The target is a radical SAM core domain-containing protein, possibly just one domain of it. The site is an exposed β-strand edge with a helix and loops beside it, and the binder is an 88-residue minibinder.

Target sequence: MAQSIRIKNILNKTKRRDPWFLDDYTINPYSGCSFRCLYCYVKGSKYGLNVEDKLSIKENAVEILDKQLSNLAKKNRHGIIVLSSATDPYLQLEKERGLTRELLKIILKYKFPVHILTKSDLILRDLDLLSEIEKTQFFQ

Starting binder: MEISIAVRGGRVSMQLRIEDDDGDVVKLRYRNDPEELREFIRELEELLERYRRRLARADSDDEREDARTLVRFLERFIEFLRRLLRRQ

Predicted complex (target, then binder):
């Protein structure tokens, strides 16, 4: 079972900018599984890939992100946000929890640009939000 | 399959990297240029046809499901990109 944790900050400055995307900030709603780990994507394995036992969910991330982006938006610091730099935002757990989708709604609310990294086709669920975010990038 | 989509500054920048059991790798980029987006879509359509053929000739349930997943993903992704192209 994944552990819920509470955090003070969800948005952090990137340590190393991707040379092509030039991300400014990073958000990691889930932790405990790297992008190189394939077990988080395996369905129905009887081998007890208890990936959820190793995962942490940042339960108050939506509340915290709302505060952090509100402050940055007031300062016109709309740097690009990567989802995610360490743990895939579209792990199997995201189907039930919807945390990544709620974070995208906050990103849209404050009109920040976004960069998504994933190995999962679950991103298709949220293409509607990406389209809405794209619209906010033209009309300033 | 590795997907990277960035939306910023009136631009959509995309990179798609697909590597399957056969070692097929597609790495495509575009930056809000209608000609580059058309080429990106064309390359995805070629990839879609390749996986449709794999689906038709799959020998096992695992191969069939893997190919079906990619076909479904590519179909929806191409439709999304065509909508972006029409807005330019």

The binder's first strand pairs with the target's strand at Val114, Ile116 and Thr118, while its second helix lies against the target's helix. All structures and changes in binding here are predicted, not measured. Each trial is compared with the template, the best design so far, and substitutions are always in the binder.

## Trial 1

Binder Ile3 pairs with target Thr118 and packs against it and Ile123; the backbone of binder Gly10 bonds to target Gln137. Would you rate I3S/G10W as positive, negative or null for affinity?

Result: Strongly negative, most likely. No reliable complex emerges. Serine may give up hydrophobic packing, or tryptophan may strain a loop suited to glycine.

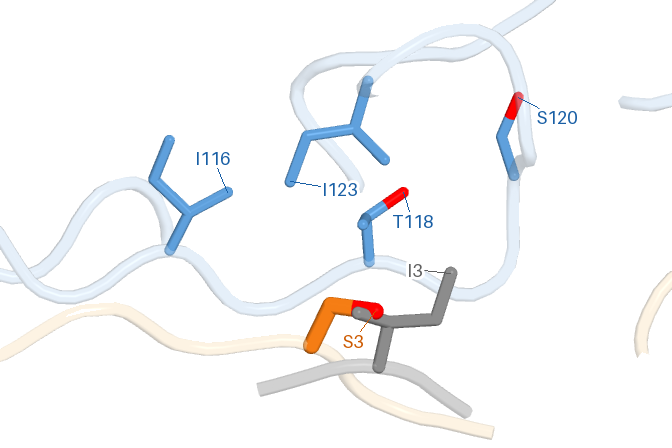
I3S near target Thr118 and Ile123, with the old side chain gray, the new one orange and target residues blue. Here and below, any dashes link polar atoms that lie close in one sampled model; the description keeps to bonds found in a majority of the models.

## Trial 2

Binder Ile5 pairs with target Ile116 and touches Leu130; binder Arg8 rests on target Ile80 and Pro113. Does I5F/R8E bind more strongly than the template?

Result: No, predicted binding weakens sharply, and the binder's placement becomes uncertain. The ring may crowd the helix, or glutamate may suit its nonpolar neighbours poorly.

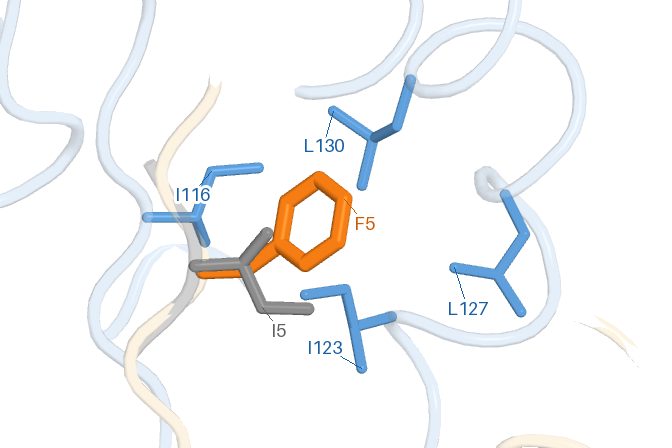
I5F among target Ile116, Ile123, Leu127 and Leu130.

## Trial 3

Binder Arg31 lies on target Trp20, binder Arg76 on target Leu124, and binder Asn32 has no steady partner. Is R31F/N32V/R76M likely to harm binding?

Result: Yes, likely harmful. Met76 keeps the Leu124 contact, but neither Phe31 nor Val32 holds onto the target. Losing the arginine against Trp20 may contribute.

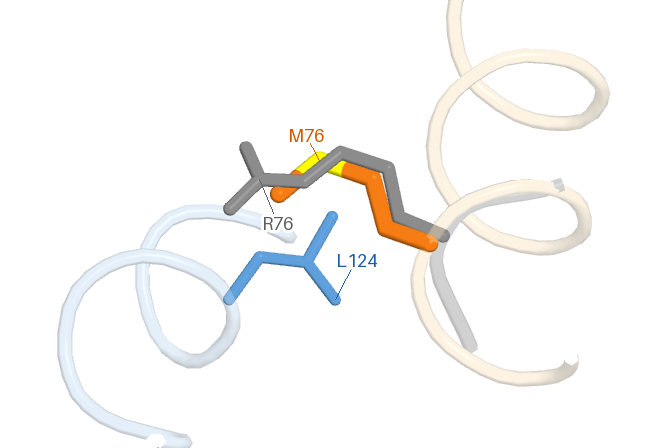
R76M beside target Leu124.

## Trial 4

Binder Ile5 meets target Ile116 and Leu130, and the backbone of binder Gly9 bonds to target Gln137. With I5H/G9A, is binding tightened or loosened?

Result: Greatly loosened, by the look of the prediction, which finds no dependable pose. A polar ring plausibly fits badly among aliphatic side chains, though alanine could also disturb the loop.

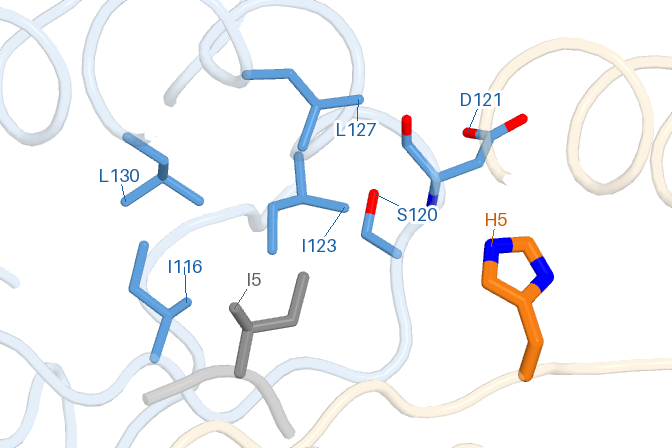
I5H, overlaid on the template's pose, near target Ile116, Ile123 and Leu130.

## Trial 5

Binder Ile5 touches target Leu130, binder Arg8 touches target Ile80 and Pro113, and binder Arg87 forms a salt bridge with target Glu134, close to Lys135. Is I5K/R8T/R87W positive, negative or null for affinity?

Result: Very negative, most likely, with no trustworthy docking. Burying lysine's charge and removing the salt bridge could both be costly.

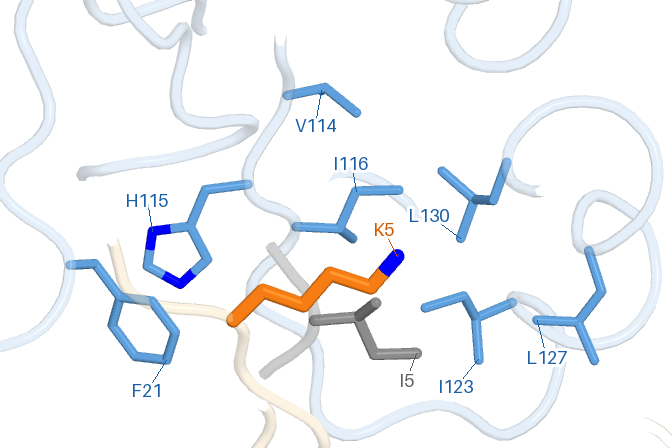
I5K, overlaid on the template's pose, near target Ile116, Leu127 and Leu130.

## Trial 6

Binder Ser13 touches target Phe21, and binder Arg29 touches target Trp20. Does S13T/R29Q bring stronger binding?

Result: No; predicted binding roughly matches the template, which stays. Thr13 reaches both rings and Gln29 still meets Trp20, so the positive charge at 29 seems dispensable.

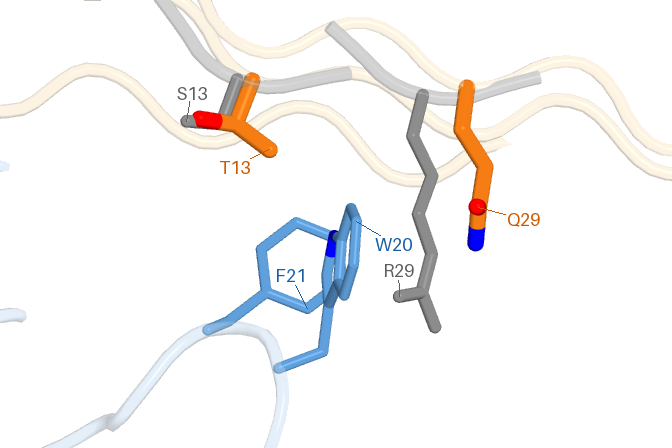
S13T/R29Q beside target Trp20 and Phe21.

## Trial 7

Binder Ile5 packs against target Leu130, and binder Phe80 against target Leu127 and Ser131. Is I5M/F80L likely to be harmful?

Result: Yes, likely very harmful; the model cannot place the binder with confidence. Both new residues are hydrophobic, which suggests that shape matters too.

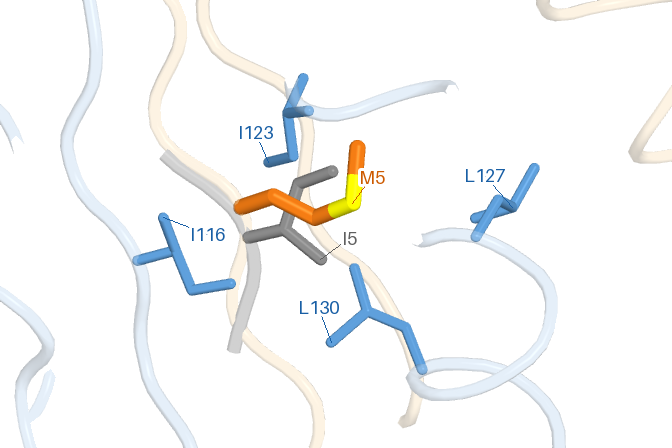
I5M among target Ile116, Ile123, Leu127 and Leu130.

## Trial 8

Binder Tyr30 grazes target Trp20, binder Arg31 packs against it, and binder Phe80 covers target Leu127 and Ser131. Does Y30W/R31N/F80Y tighten or loosen binding?

Result: Seemingly neither, in the model, so the template stays. Positions 30 and 31 let go of Trp20, Tyr80 keeps only Ser131, and the Arg87 salt bridge disappears, while Ile5 gains target Ile123. The contacts do not explain why these losses cost so little.

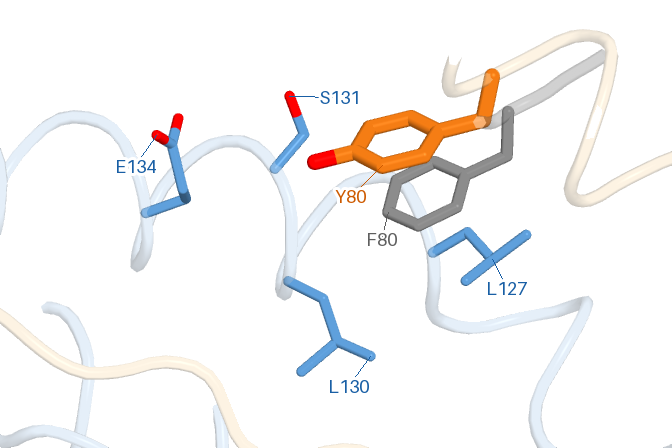
F80Y near target Leu127, Leu130 and Ser131.

## Trial 9

Binder Ile5 sits by target Ile116 and Leu130, and binder Phe80 by target Leu127 and Ser131. How would you rate I5R/F80Y for affinity: positive, negative or null?

Result: Heavily negative, most likely, without a credible pose. F80Y is tolerated in trial 8, so suspicion falls on a long, charged arginine in hydrophobic surroundings.

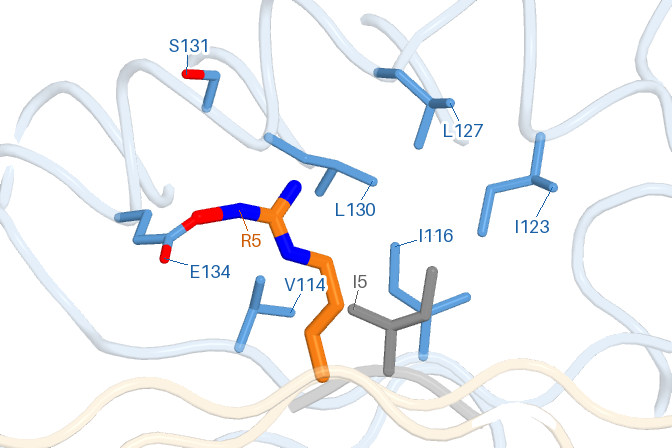
I5R near target Ile116, Leu127 and Leu130.

## Trial 10

Binder Ala6 touches target Phe21 and His115, and binder Ser13 also touches Phe21. Binder Val7 pairs with target Val114 and packs on Ile133 and Glu134. Does A6E/V7M/S13D strengthen binding?

Result: No, predicted binding weakens, and the pose is uncertain. Two carboxylates near Phe21 may be unwelcome, or methionine may overfill valine's space.

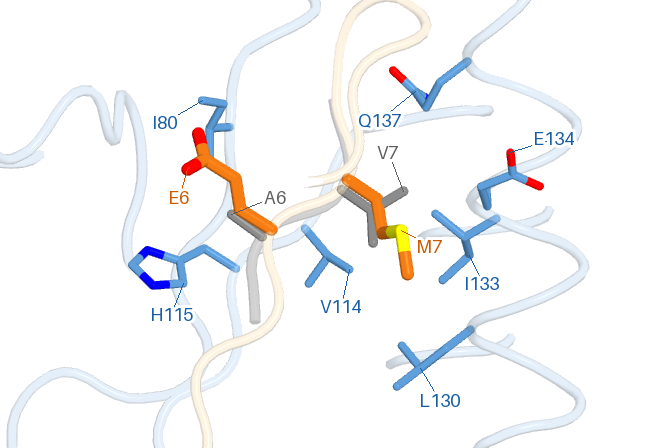
A6E/V7M near target Val114, His115, Ile133 and Glu134.

## Trial 11

Binder Arg29 rests on target Trp20, and binder Phe80 on target Leu127 and Ser131. Is R29E/F80W likely to harm binding?

Result: No, likely very beneficial, and this becomes the template. Trp80 packs against Leu127 and Leu130 and hydrogen-bonds to Ser131 and the Leu127 backbone, while Glu29 keeps Trp20. An indole, offering both a broad nonpolar face and a polar NH, is the plausible cause, though the two substitutions are not separated.

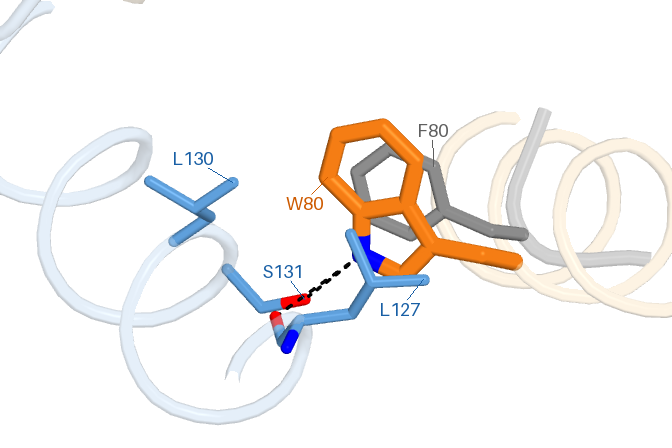
F80W against target Leu127, Leu130 and Ser131.

## Trial 12

In the new template, binder Ile3 pairs with and packs on target Thr118, and binder Gln15 touches target Phe21. Binder Arg8 bonds to the backbone of target Trp20 and Phe21 and packs on Phe21 and Ile80. With I3L/R8M/Q15K, is binding tightened or loosened?

Result: Tightened, the prediction suggests, and all three are carried forward. Leu3 keeps the pairing and reaches Ile123, Met8 settles against Ile80, Pro113 and Phe138, and Lys15 spans Trp20 and Phe21. Binder Asp66 also gains a salt bridge to target Lys46. Added nonpolar packing may outweigh arginine's lost hydrogen bonds.

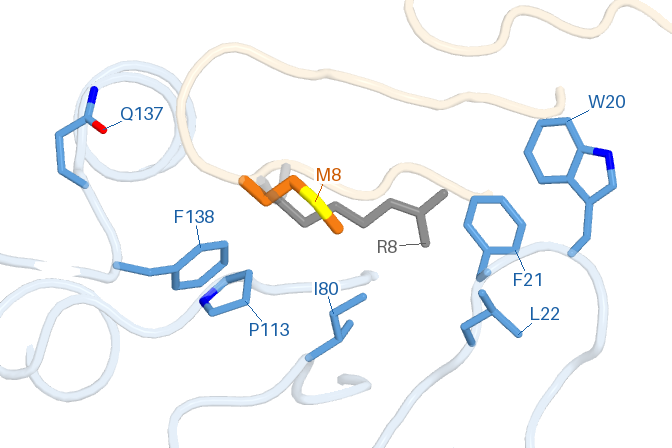
R8M near target Ile80, Pro113 and Phe138.

## Trial 13

Binder Lys15 lies across target Trp20 and Phe21, binder Glu29 skims Trp20, and binder Arg87 bridges to target Glu134 and touches Lys135. Is K15S/E29M/R87E positive, negative or null for affinity?

Result: Negative, most likely. Met29 packs on Trp20, but Ser15 loses both rings, and Glu87 only brushes Lys135. The salt bridges to Glu134 and Lys46 vanish. Shortening 15 and reversing the charge at 87 are both plausible causes.

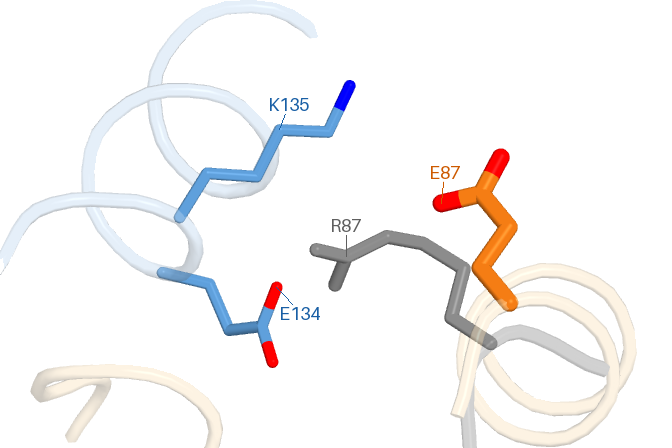
R87E beside target Glu134 and Lys135.

## Trial 14

Binder Ile5 pairs with target Ile116, and binder Ala6 touches target Phe21 and His115. Does I5L/A6Q bind more strongly than the template?

Result: No; computed binding is about level, and neither is kept. Leu5 preserves the pairing, and Gln6 adds a hydrogen bond to the Phe21 backbone, while binder Ser13 loses Phe21. Leucine, branched and the same size as isoleucine, appears acceptable at 5.

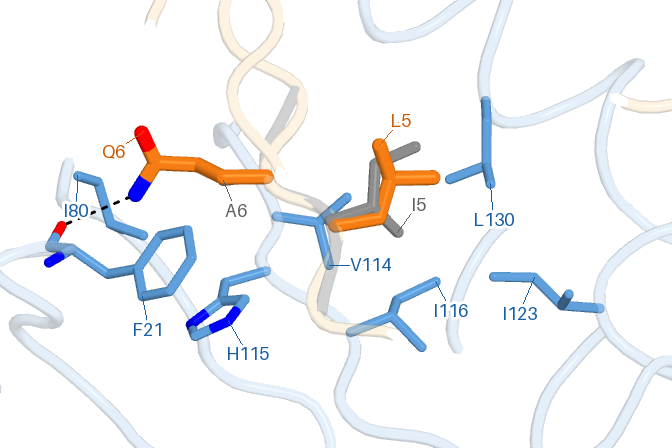
I5L/A6Q near target Phe21, His115 and Ile116.

## Trial 15

Binder Glu2 touches target Lys119, and binder Ser4 touches target Phe21 and bonds to His115. Binder Gly9 lightly contacts target Ile133, Glu134, Thr136 and Phe138. Is E2D/S4D/G9S likely to be harmful?

Result: No, likely neutral, leaving the template unchanged. Asp2 forms a salt bridge with Lys119, Asp4 adds Leu117, and Ser9 bonds to the Thr136 backbone, while binder Ser13 loses Phe21. The new polar bonds may merely replace bonds to water.

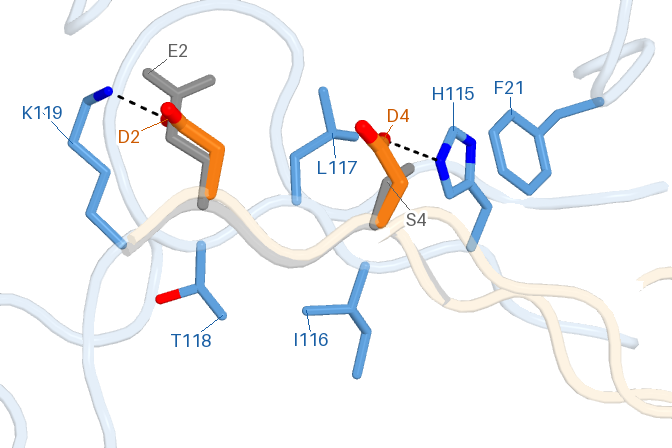
E2D/S4D near target His115, Leu117 and Lys119.

## Trial 16

Binder Glu2 rests on target Lys119, binder Ala6 on target Phe21 and His115, and binder Tyr30 grazes target Trp20. Does E2Q/A6Q/Y30F tighten or loosen binding?

Result: It tightens, going by the model, and this becomes the template. Gln6 bonds to the Phe21 backbone, and Ile5 regains target Ile123 and Leu130, while the Lys46 salt bridge goes. Gln2 and Phe30 make only faint contact. A6Q brings no net gain in trial 14, so it cannot take sole credit.

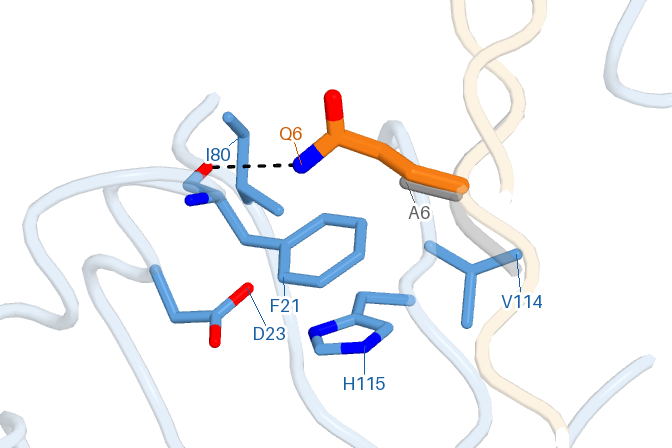
A6Q near target Phe21 and His115.

## Trial 17

Binder Gln6 bonds to the target's Phe21 backbone and packs on Phe21 and His115. Binder Arg31 lies on target Trp20, and binder Gln88 brushes target Glu134. Would you rate Q6N/R31L/Q88K as positive, negative or null for affinity?

Result: Negative, most likely. Leu31 keeps Trp20 and Lys88 gains a salt bridge to Glu134, but Asn6 retains only its Phe21 packing, and Ile5 loses Ile123 and Leu130. Asparagine may be one methylene too short.

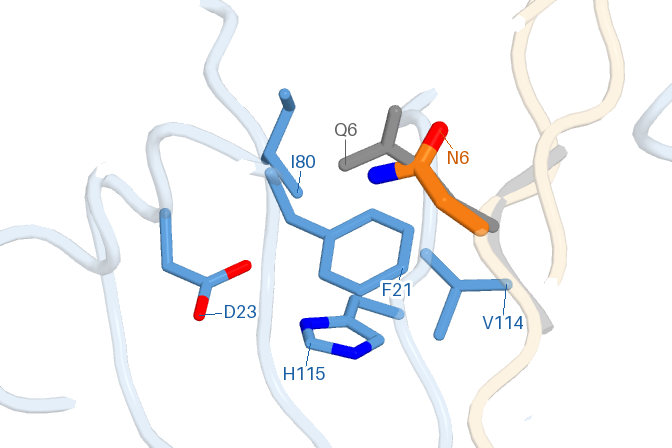
Q6N near target Phe21 and His115.

## Trial 18

Binder Gly9 skims the end of the target helix, and binder Arg11 grazes target Glu134. Binder Trp80 covers target Leu127 and Leu130 and bonds to Ser131 and the Leu127 backbone. Does G9S/R11N/W80E bring stronger binding?

Result: No, predicted binding weakens greatly. Ser9 and Asn11 find no steady partner. Glu80 still touches Leu127 and bonds to Ser131, but both it and Ile5 lose Leu130. G9S is tolerated in trial 15, so exchanging the indole for a charge is the likeliest cause.

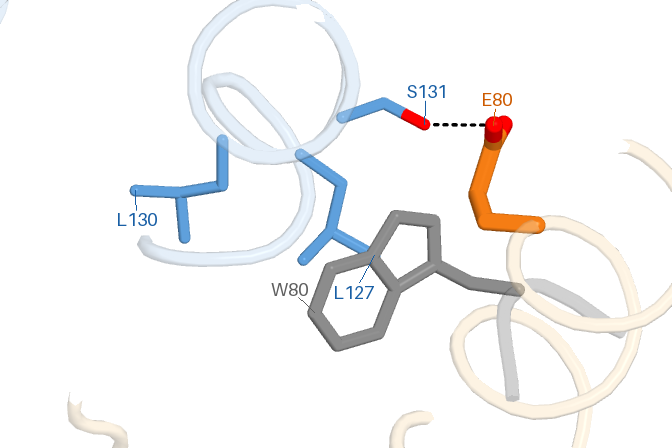
W80E beside target Leu127, Leu130 and Ser131.

## What the target asks for

The best design comes from trial 16 and carries E2Q/I3L/A6Q/R8M/Q15K/R29E/Y30F/F80W. It is predicted to bind far better than the start, with a confidently modelled interface.

Final binder: MQLSIQVMGGRVSMKLRIEDDDGDVVKLEFRNDPEELREFIRELEELLERYRRRLARADSDDEREDARTLVRFLERFIEWLRRLLRRQ

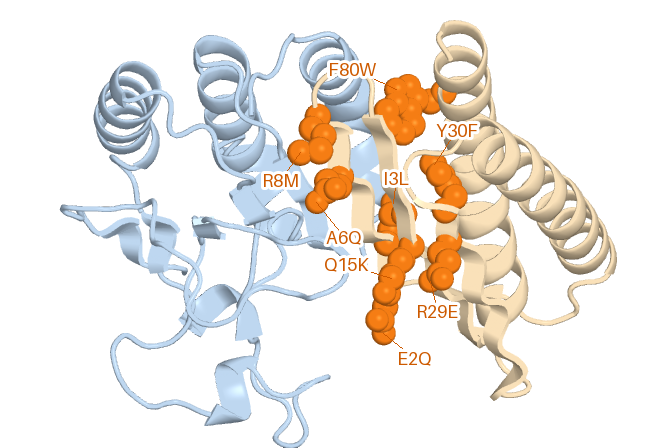
The final complex, with the target pale blue, the binder pale orange and side chains that differ from the start as orange spheres.

Every trial combines substitutions, so preferences at single positions are inferences. The predictions favor a strand whose positions 3, 5 and 7 pair with target Thr118, Ile116 and Val114 and carry branched aliphatic side chains. Position 5 looks the most demanding, accepting isoleucine or leucine.

Against the target helix, they favor tryptophan at binder position 80, covering Leu127 and Leu130 and bonding to Ser131, and arginine at 87 facing Glu134. Binder Phe73 and Arg76, both retained, cover target Leu124. Elsewhere they favor glutamine at 6 reaching the target's Phe21 backbone, methionine at 8 against target Pro113 and Phe138, and long side chains at 15 and 31 over target Trp20.

The predictions argue against rings, positive charges or methionine at 5, glutamate at 80 or 87, and shortening 6 to asparagine or 15 to serine. Extra salt bridges at the rim bring no evident predicted gain.